The starting design is a 72-residue, three-helix minibinder set against a bacterial precorrin-2 dehydrogenase. All structures and outcomes described here are computed predictions, not laboratory measurements.

Target sequence: MKYYPIFLNVKDRPCLVAGGGQVGARKAKTLVSAGAWVTVVSPEFCDHLAEMPGIRKIQRCFDPKDLDQIFLVFAATGDTAVNRQIQNLARKARVLCNSADAPDQGDFILPAVMNRGDLICAVSTCGASPALARKIRMDLDQAYGPEYATFLVLMKAVREKLLASGHDPDGHKHIFRTMMERNLPGLVAANDMAAIDAVMQELLGSQFNVKELIPQ

Starting binder: VDEDEEDEVENKNVARNTMERAARELEEGEKEEAKELVEEVRRWMKKLENPDGIIEKFDRLIEELGIEELLQ

Predicted structure:
Amino acid sequence: MKYYPIFLNVKDRPCLVAGGGQVGARKAKTLVSAGAWVTVVSPEFCDHLAEMPGIRKIQRCFDPKDLDQIFLVFAATGDTAVNRQIQNLARKARVLCNSADAPDQGDFILPAVMNRGDLICAVSTCGASPALARKIRMDLDQAYGPEYATFLVLMKAVREKLLASGHDPDGHKHIFRTMMERNLPGLVAANDMAAIDAVMQELLGSQFNVKELIPQ
Amino acid sequence: VDEDEEDEVENKNVARNTMERAARELEEGEKEEAKELVEEVRRWMKKLENPDGIIEKFDRLIEELGIEELLQ
């Protein structure tokens, strides 16, 4: 195994992006979207970064002290020597580092991602074929539509209500089996609210309001 | 799901996470920092190509997070 696959929790973690161009902007946006506390350091900022909310901007070149108390850094400057410096300093400071121009020399790589709320699929060919990784991700996008985000919301809601009641110790298996036997993902895709409600009533009884769990 | 739908979800997450940070700053007594964060989101969403879904999300977040006072 060339890389150890993980889902990294960056929520409320201090993350640094070195570089104010389009590559840095993309990294900063995905980090803010994941709930990180993002600082971008660069002498200049592209318009996308200048307008992006929730980012601390430091207008200057990278300084080694910028890594103090940082969980993760992207070395995304246009200067290979600066990116190498950041990578070396991050290693010594035990800061997770990805370098845009030498990804195989960093601590982690970025996969192709399909996201459906709490359903996340990450595809990597470990640099062998980015095109194959994208194709497989696109196949997953087709196989698992947006209805799976709602399906997981419903499953989580049922599990939470059953756990609060302290009932069935095998309830998780029963919930999943019933939802799949009733084709709940298909009912969500078809927007069949009456059928969805019937499945939820079967699982929870009459104490359920489907509209509150599936906002338009 | 195409790139436009992925961008919309990501933009909604950016808005949510920024406004949740604003709510936290308000709770900690940093009202001016909280106001600036909300205003950053408001300015940004007006510049998006497809702003309507984000505007709806913004309005719901104001109510959900109980931060209506930051709109002044």

The binder's first helix lies along a target helix bearing Arg26, Lys29 and Ser33. Binder Val14 and Thr18 join Glu40, Val41 and Trp44 of the second helix around target Pro53, while the third helix reaches the target's C-terminal tail. Each step modifies the best design so far and is judged against it. Residues belong to the binder unless assigned to the target.

The first step, p.Glu6Ser/p.Arg60Tyr, seems to help predicted binding and is kept. Glu6 grazes target Val113 and Arg60 hydrogen-bonds to the backbone of target Gln216, whereas neither replacement holds a steady contact. The contacts do not explain the gain.

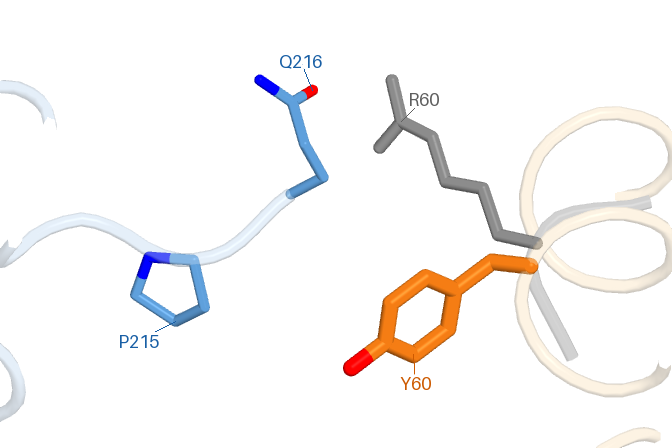
The p.Arg60Tyr site, with the old side chain gray, the new one orange, and target Pro215 and Gln216 blue. Throughout, dashed lines are the polar contacts of just the one model drawn; the description keeps to bonds found in a majority of the models.

Next, p.Val9Glu/p.Trp44Phe is predicted to weaken binding and is dropped. Position 9 has no lasting contact in either form. Phe44 still rests on target Pro53, but Val41 no longer does, suggesting that the smaller ring supports this nonpolar cluster less well.

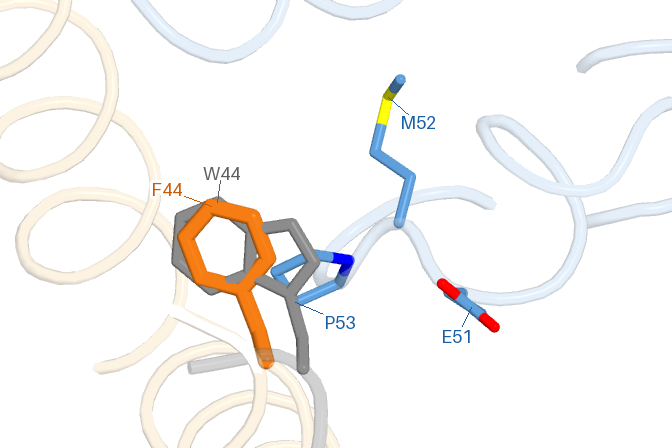
The p.Trp44Phe substitution beside target Glu51, Met52 and Pro53.

For p.Asn13Ala/p.Trp44Phe, the prediction is much weaker binding. Ala13 stays against target Ser33 but lacks the amide that hydrogen-bonds to it, and Glu10 loses a salt bridge to target Lys29. Val41 again leaves target Pro53, which casts suspicion on the shared Phe44 without isolating it.

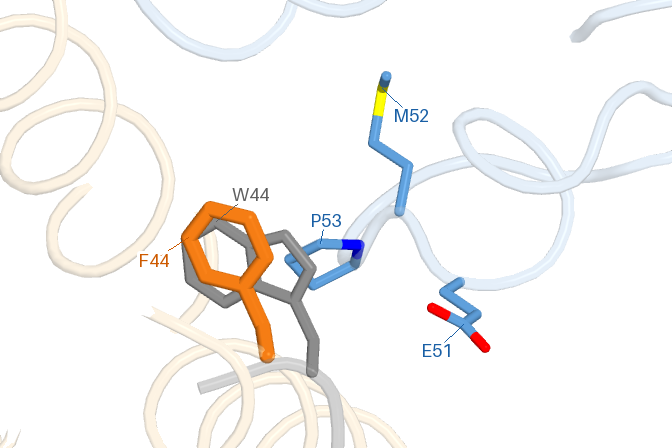
Target Glu51, Met52 and Pro53 around p.Trp44Phe.

With p.Val1Ser/p.Glu5Ala/p.Val41Ala, the binder is expected to be looser. The pose shifts: Ser1 brushes target Leu110 and Pro130, Ala5 brushes target Arg26, Val113 and Arg137, and Asp2 gains hydrogen bonds to target Ala112 and Ser124. These apparently fail to compensate as the small Ala41 scarcely reaches target Pro53 and packing on target Glu51 and Gly54 diminishes.

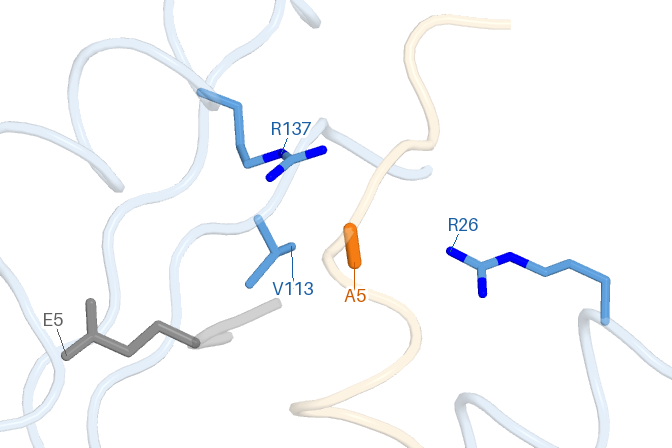
The p.Glu5Ala site near target Arg26, Val113 and Arg137, with the old binder laid onto the new pose.

The p.Glu5Leu/p.Val14Pro/p.Glu40Gln change seems to hurt predicted binding badly, leaving no reliable pose. Val14 normally nestles among target Val32, Ser33 and Pro53, and Glu40 hydrogen-bonds to the backbone of target Gly54. Proline lacks a backbone NH and could disrupt the middle of the first helix, although the other substitutions may contribute.

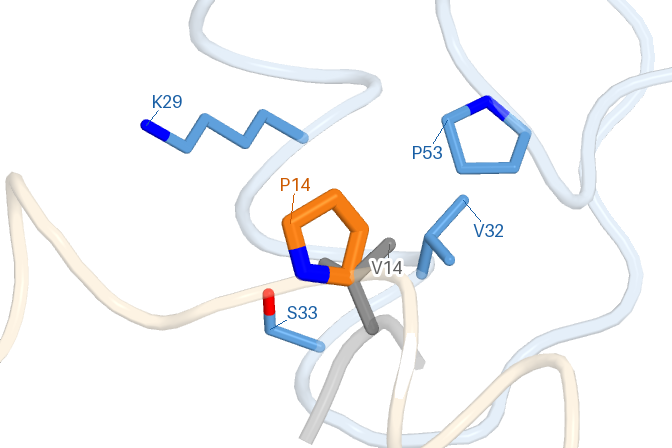
The p.Val14Pro substitution among target Lys29, Val32, Ser33 and Pro53.

In the next step, p.Glu10Gly/p.Glu40Ser is predicted to weaken binding. Gly10 gives up salt bridges to target Arg26 and Lys29, while Ser40 still touches target Pro53 but loses the hydrogen bond to target Gly54. Asp7 now pairs with target Lys29, seemingly an incomplete replacement for the missing carboxylates.

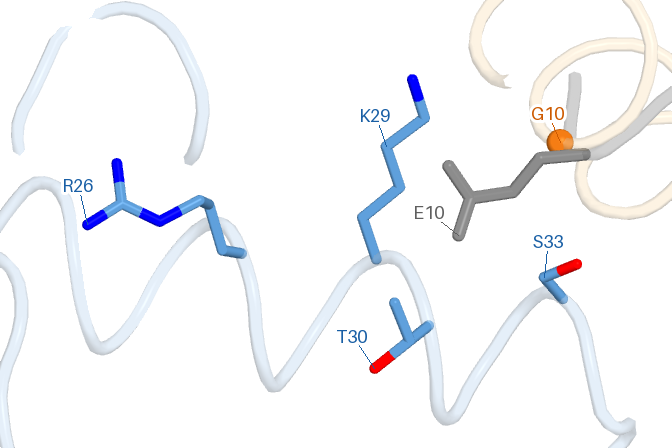
The p.Glu10Gly site facing target Arg26, Lys29, Thr30 and Ser33.

For p.Val14His/p.Val41Phe, computed binding is greatly weakened, and the binder cannot be placed with confidence. Both valines lie against target Pro53, so two larger rings plausibly overcrowd a closely fitted site.

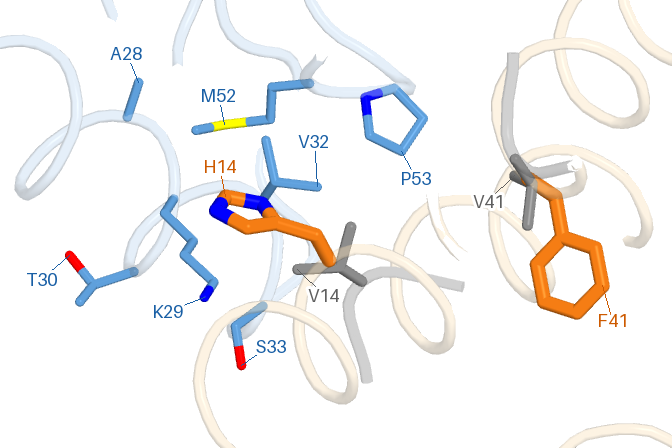
The p.Val14His/p.Val41Phe variant laid onto the earlier pose, near target Val32, Ser33, Met52 and Pro53.

A binder carrying p.Glu5Asn/p.Leu37Asp is expected to hold less tightly. Glancing contacts of Glu5 with target Pro146 and Leu37 with target Gly54 vanish. Arg21 gains packing on that glycine, but Glu10 leaves target Lys29 and Thr18 leaves target Pro53. A charge in place of leucine may unsettle the neighboring side chains.

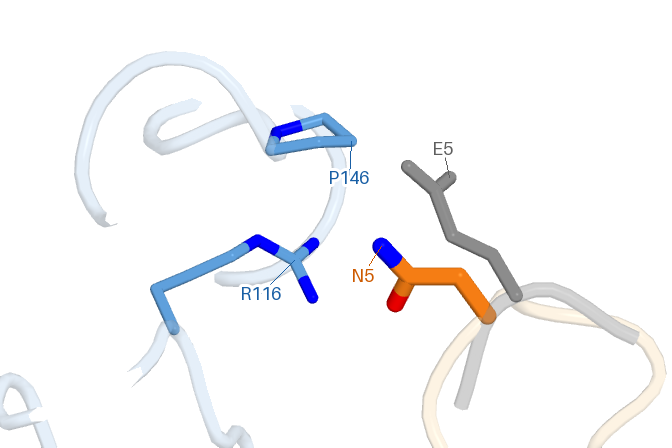
The p.Glu5Asn substitution near target Arg116 and Pro146.

The p.Glu5Pro/p.Thr18Val/p.Lys57Tyr/p.Tyr60Phe change seems to improve predicted binding and becomes the best design so far. Pro5 settles against target Arg116 and Pro146, Ser6 gains hydrogen bonds to the target's Asn115 backbone and Arg116, and Val9 reaches target Asn115. Proline is generally well tolerated near the start of a helix and may help position this segment. Val18 keeps threonine's contacts with target Pro53 and Gly54, now with a wholly nonpolar side chain. Phe60 meets target Pro215, while Tyr57 has no steady partner. The interface broadens, but no single substitution can take the credit.

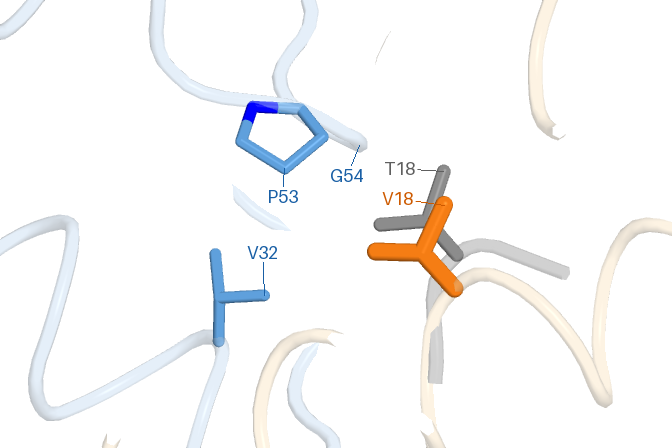
The p.Thr18Val substitution beside target Val32, Pro53 and Gly54.

On this new background, p.Val9Leu/p.Asn17Thr/p.Glu40Tyr/p.Glu56Tyr is predicted to weaken binding sharply. Asn17 hydrogen-bonds to the backbone of target Val32 and Ser33, but the shorter Thr17 reaches only the former. Tyr40 trades a hydrogen bond at target Gly54 for one at target Ala50. Leu9 and Pro5 lose target Arg116, while position 56 stays on target Gln216. The added aromatic packing of Tyr40 apparently cannot offset the losses.

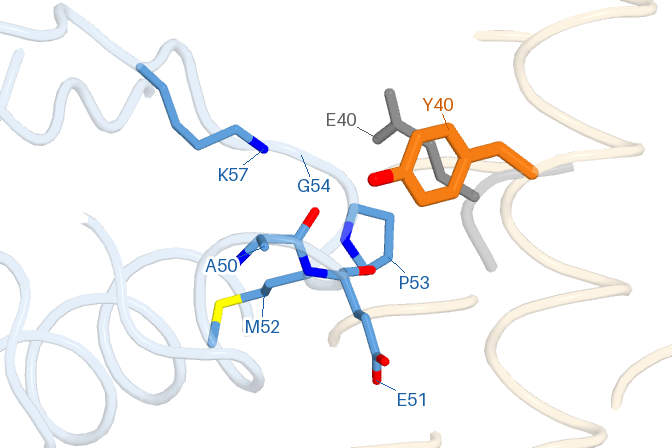
The p.Glu40Tyr site along target Ala50 through Gly54.

For p.Val9Glu/p.Asn13Ala/p.Glu56Lys, the prediction is improved binding, and all three substitutions are carried forward. Glu9 extends its position's contact from target Asn115 and Arg116 to target Gly117, and Ala13 preserves packing on target Ser33. Lys56 only skims the target's tail, but Phe60 gains target Leu213. Glu9 and Ala13 each fare poorly in earlier pairings with Phe44, so either that partner or the different background probably matters.

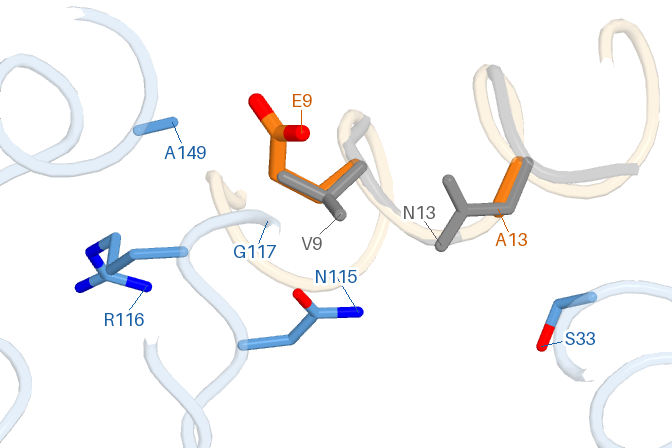
The p.Val9Glu/p.Asn13Ala pair with target Ser33, Asn115, Arg116 and Gly117.

With p.Pro5Glu/p.Ser6Ala/p.Glu9Ile/p.Asn17Arg, the modelled binder is likely looser. Glu5 loses target Arg116, Ala6 has no hydroxyl for hydrogen bonding, and Ile9 no longer reaches target Gly117. Arg17 keeps the backbone bond to target Ser33 but not to target Val32, and its charge lies near target Lys11, where repulsion is possible.

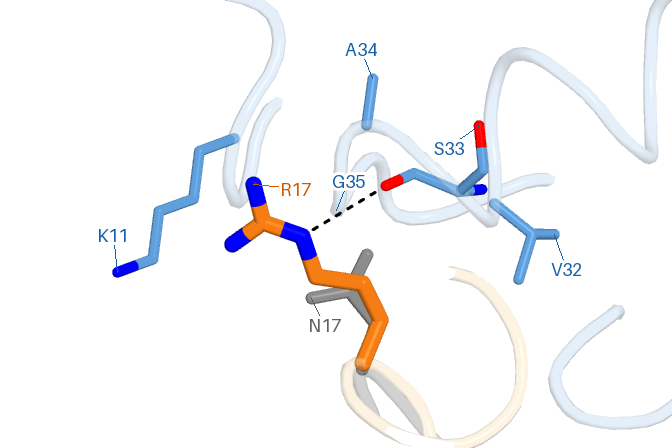
The p.Asn17Arg substitution near target Lys11 and Val32 through Gly35.

The p.Ser6Tyr/p.Glu9Thr change appears to hurt computed binding. Tyr6 makes none of serine's hydrogen bonds to the target, Thr9 retains only target Asn115, and Pro5 comes away from target Arg116 and Pro146. The contacts of this segment seem to depend on one another.

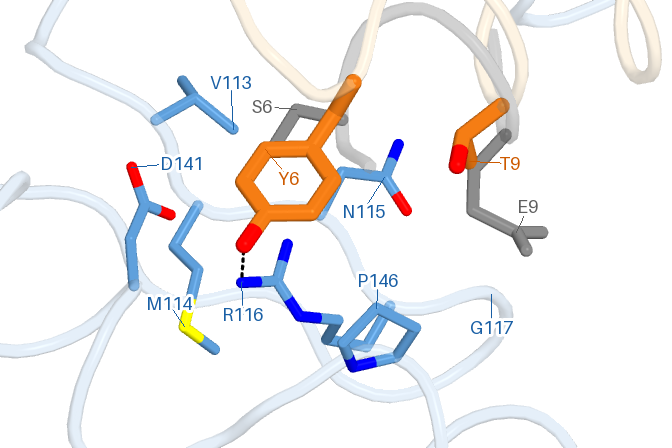
The p.Ser6Tyr/p.Glu9Thr pair beside target Val113 through Gly117 and Pro146.

Next, p.Glu10Gln/p.Ala13Gln/p.Lys56Gln/p.Phe60Leu is predicted to weaken binding greatly. Neutral Gln10 keeps a hydrogen bond to target Thr30 but forfeits the salt bridge to target Arg26. Gln13 still touches target Ser33, whereas Gln56 and Leu60 lose the target's tail. Both the missing charge and the missing aromatic ring are plausible causes.

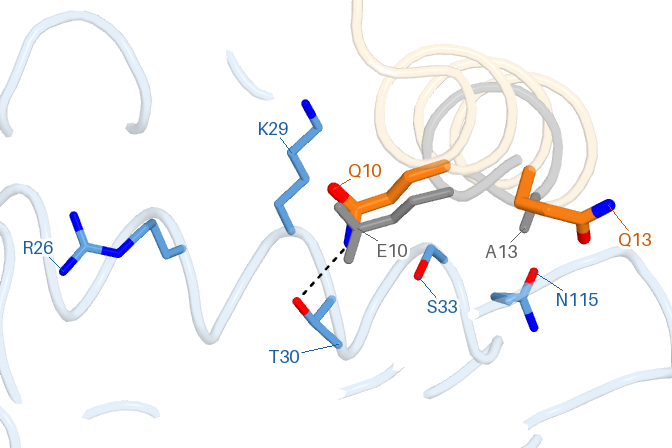
The p.Glu10Gln/p.Ala13Gln pair facing target Arg26, Lys29, Thr30 and Ser33.

For p.Ser6Glu/p.Val14Phe/p.Arg21Tyr/p.Lys47Asn, modelled binding is far weaker. Phe14 touches more of the target than valine does, but polar interactions disappear elsewhere. Tyr21 lacks arginine's hydrogen bonds to the backbone of target Ala36 and Gly54, Asn47 loses the salt bridge to target Glu51, and Glu6 and Pro5 disengage. Wider contact at one position does not appear to repay these losses.

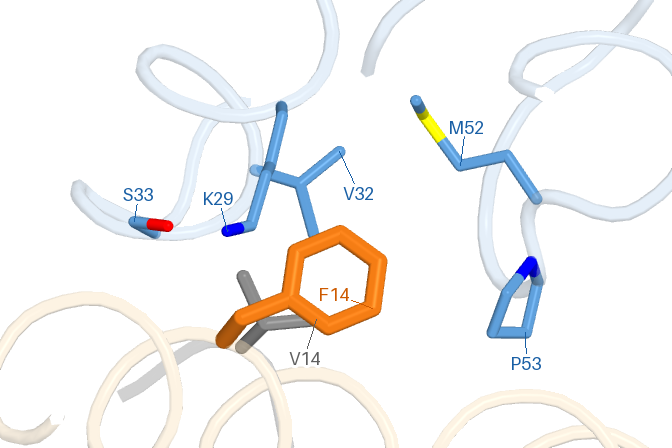
The p.Val14Phe substitution among target Lys29, Val32, Ser33, Met52 and Pro53.

The p.Val41Ala/p.Trp44Phe variant is expected to bind more loosely than the best design so far. Ala41 hardly reaches target Pro53. Phe44 keeps that proline but exchanges target Glu51 for target Lys29, and Val18 loses target Gly54. Shrinking both side chains probably leaves the cluster underfilled.

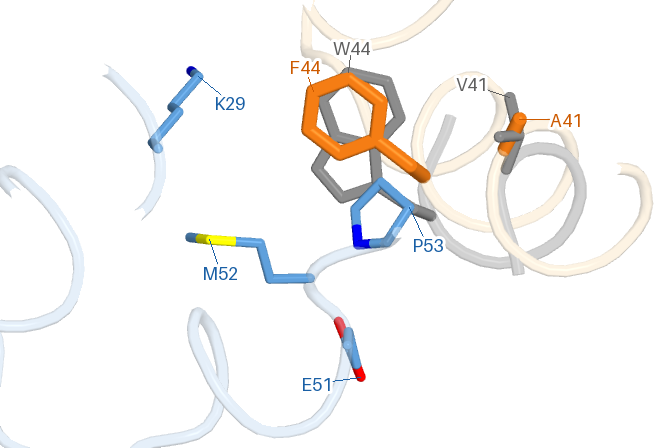
The p.Val41Ala/p.Trp44Phe pair with target Lys29, Glu51, Met52 and Pro53.

The p.Val14Gln/p.Trp44Ile change seems to damage predicted binding severely, and no dependable pose emerges. Both original residues press on target Pro53. A polar amide on one side and the loss of the broad indole on the other may dismantle its nonpolar seat.

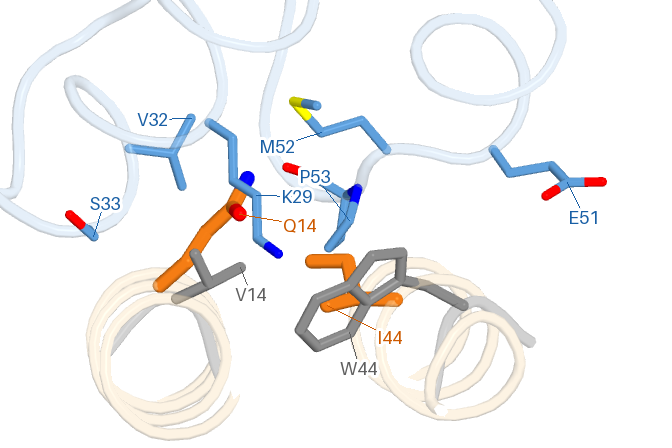
The p.Val14Gln/p.Trp44Ile variant laid onto the earlier pose, near target Val32, Ser33, Glu51 and Pro53.

In another step, p.Asn11Phe/p.Leu37Glu/p.Phe60Val is predicted to weaken binding greatly, again with the binder's placement uncertain. Phenylalanine cannot reproduce the hydrogen bond from Asn11 to target Lys29, and valine offers target Leu213 and Pro215 less surface than Phe60. Leu37 has no steady target contact, so any effect there may be indirect.

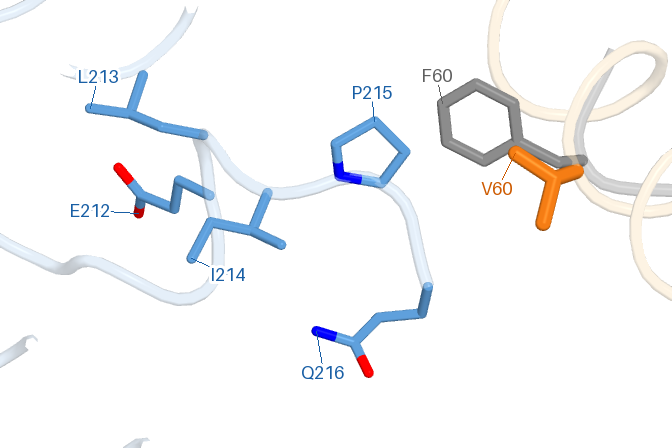
The p.Phe60Val substitution beside target Glu212 through Gln216.

The best design overall is the one reached at the eleventh step: VDEDPSDEEENKAVARNVMERAARELEEGEKEEAKELVEEVRRWMKKLENPDGIIKYFDFLIEELGIEELLQ

It differs from the start by p.Glu5Pro/p.Glu6Ser/p.Val9Glu/p.Asn13Ala/p.Thr18Val/p.Glu56Lys/p.Lys57Tyr/p.Arg60Phe. It is predicted to bind far better than the starting design, with a confidently modelled interface.

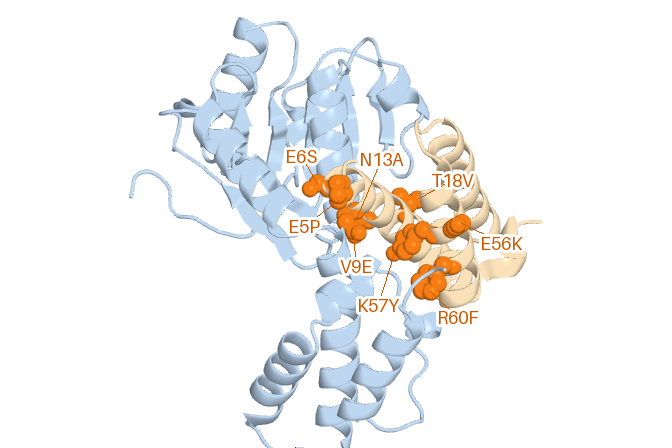
The whole final complex, with the target pale blue, the binder pale orange, and side chains that differ from the start as orange spheres.

Against this target, the predictions favor a close-fitting, largely nonpolar seat for target Pro53, made of compact valines at 14, 18 and 41 and a broad tryptophan at 44. Around it, they favor polar side chains that reach the target's backbone (Asn17, Arg21 and Glu40), an amide at 11 for target Lys29, and complementary charges: Glu10 for target Arg26 and Lys47 for target Glu51. Alanine suffices at 13. At the edges, Pro5, Ser6 and Glu9 engage the region around target Asn115 and Arg116, while aromatic Tyr57 and Phe60 cover target Pro215.

The predictions disfavor variants that put proline, polar or bulky residues at 14, shrink 41 or 44, remove the charge at 10, place an acid at 37, replace Ser6 or Asn17, or give up the ring at 60. Because every step combines substitutions, these preferences are inferences, best supported where the same position is implicated repeatedly.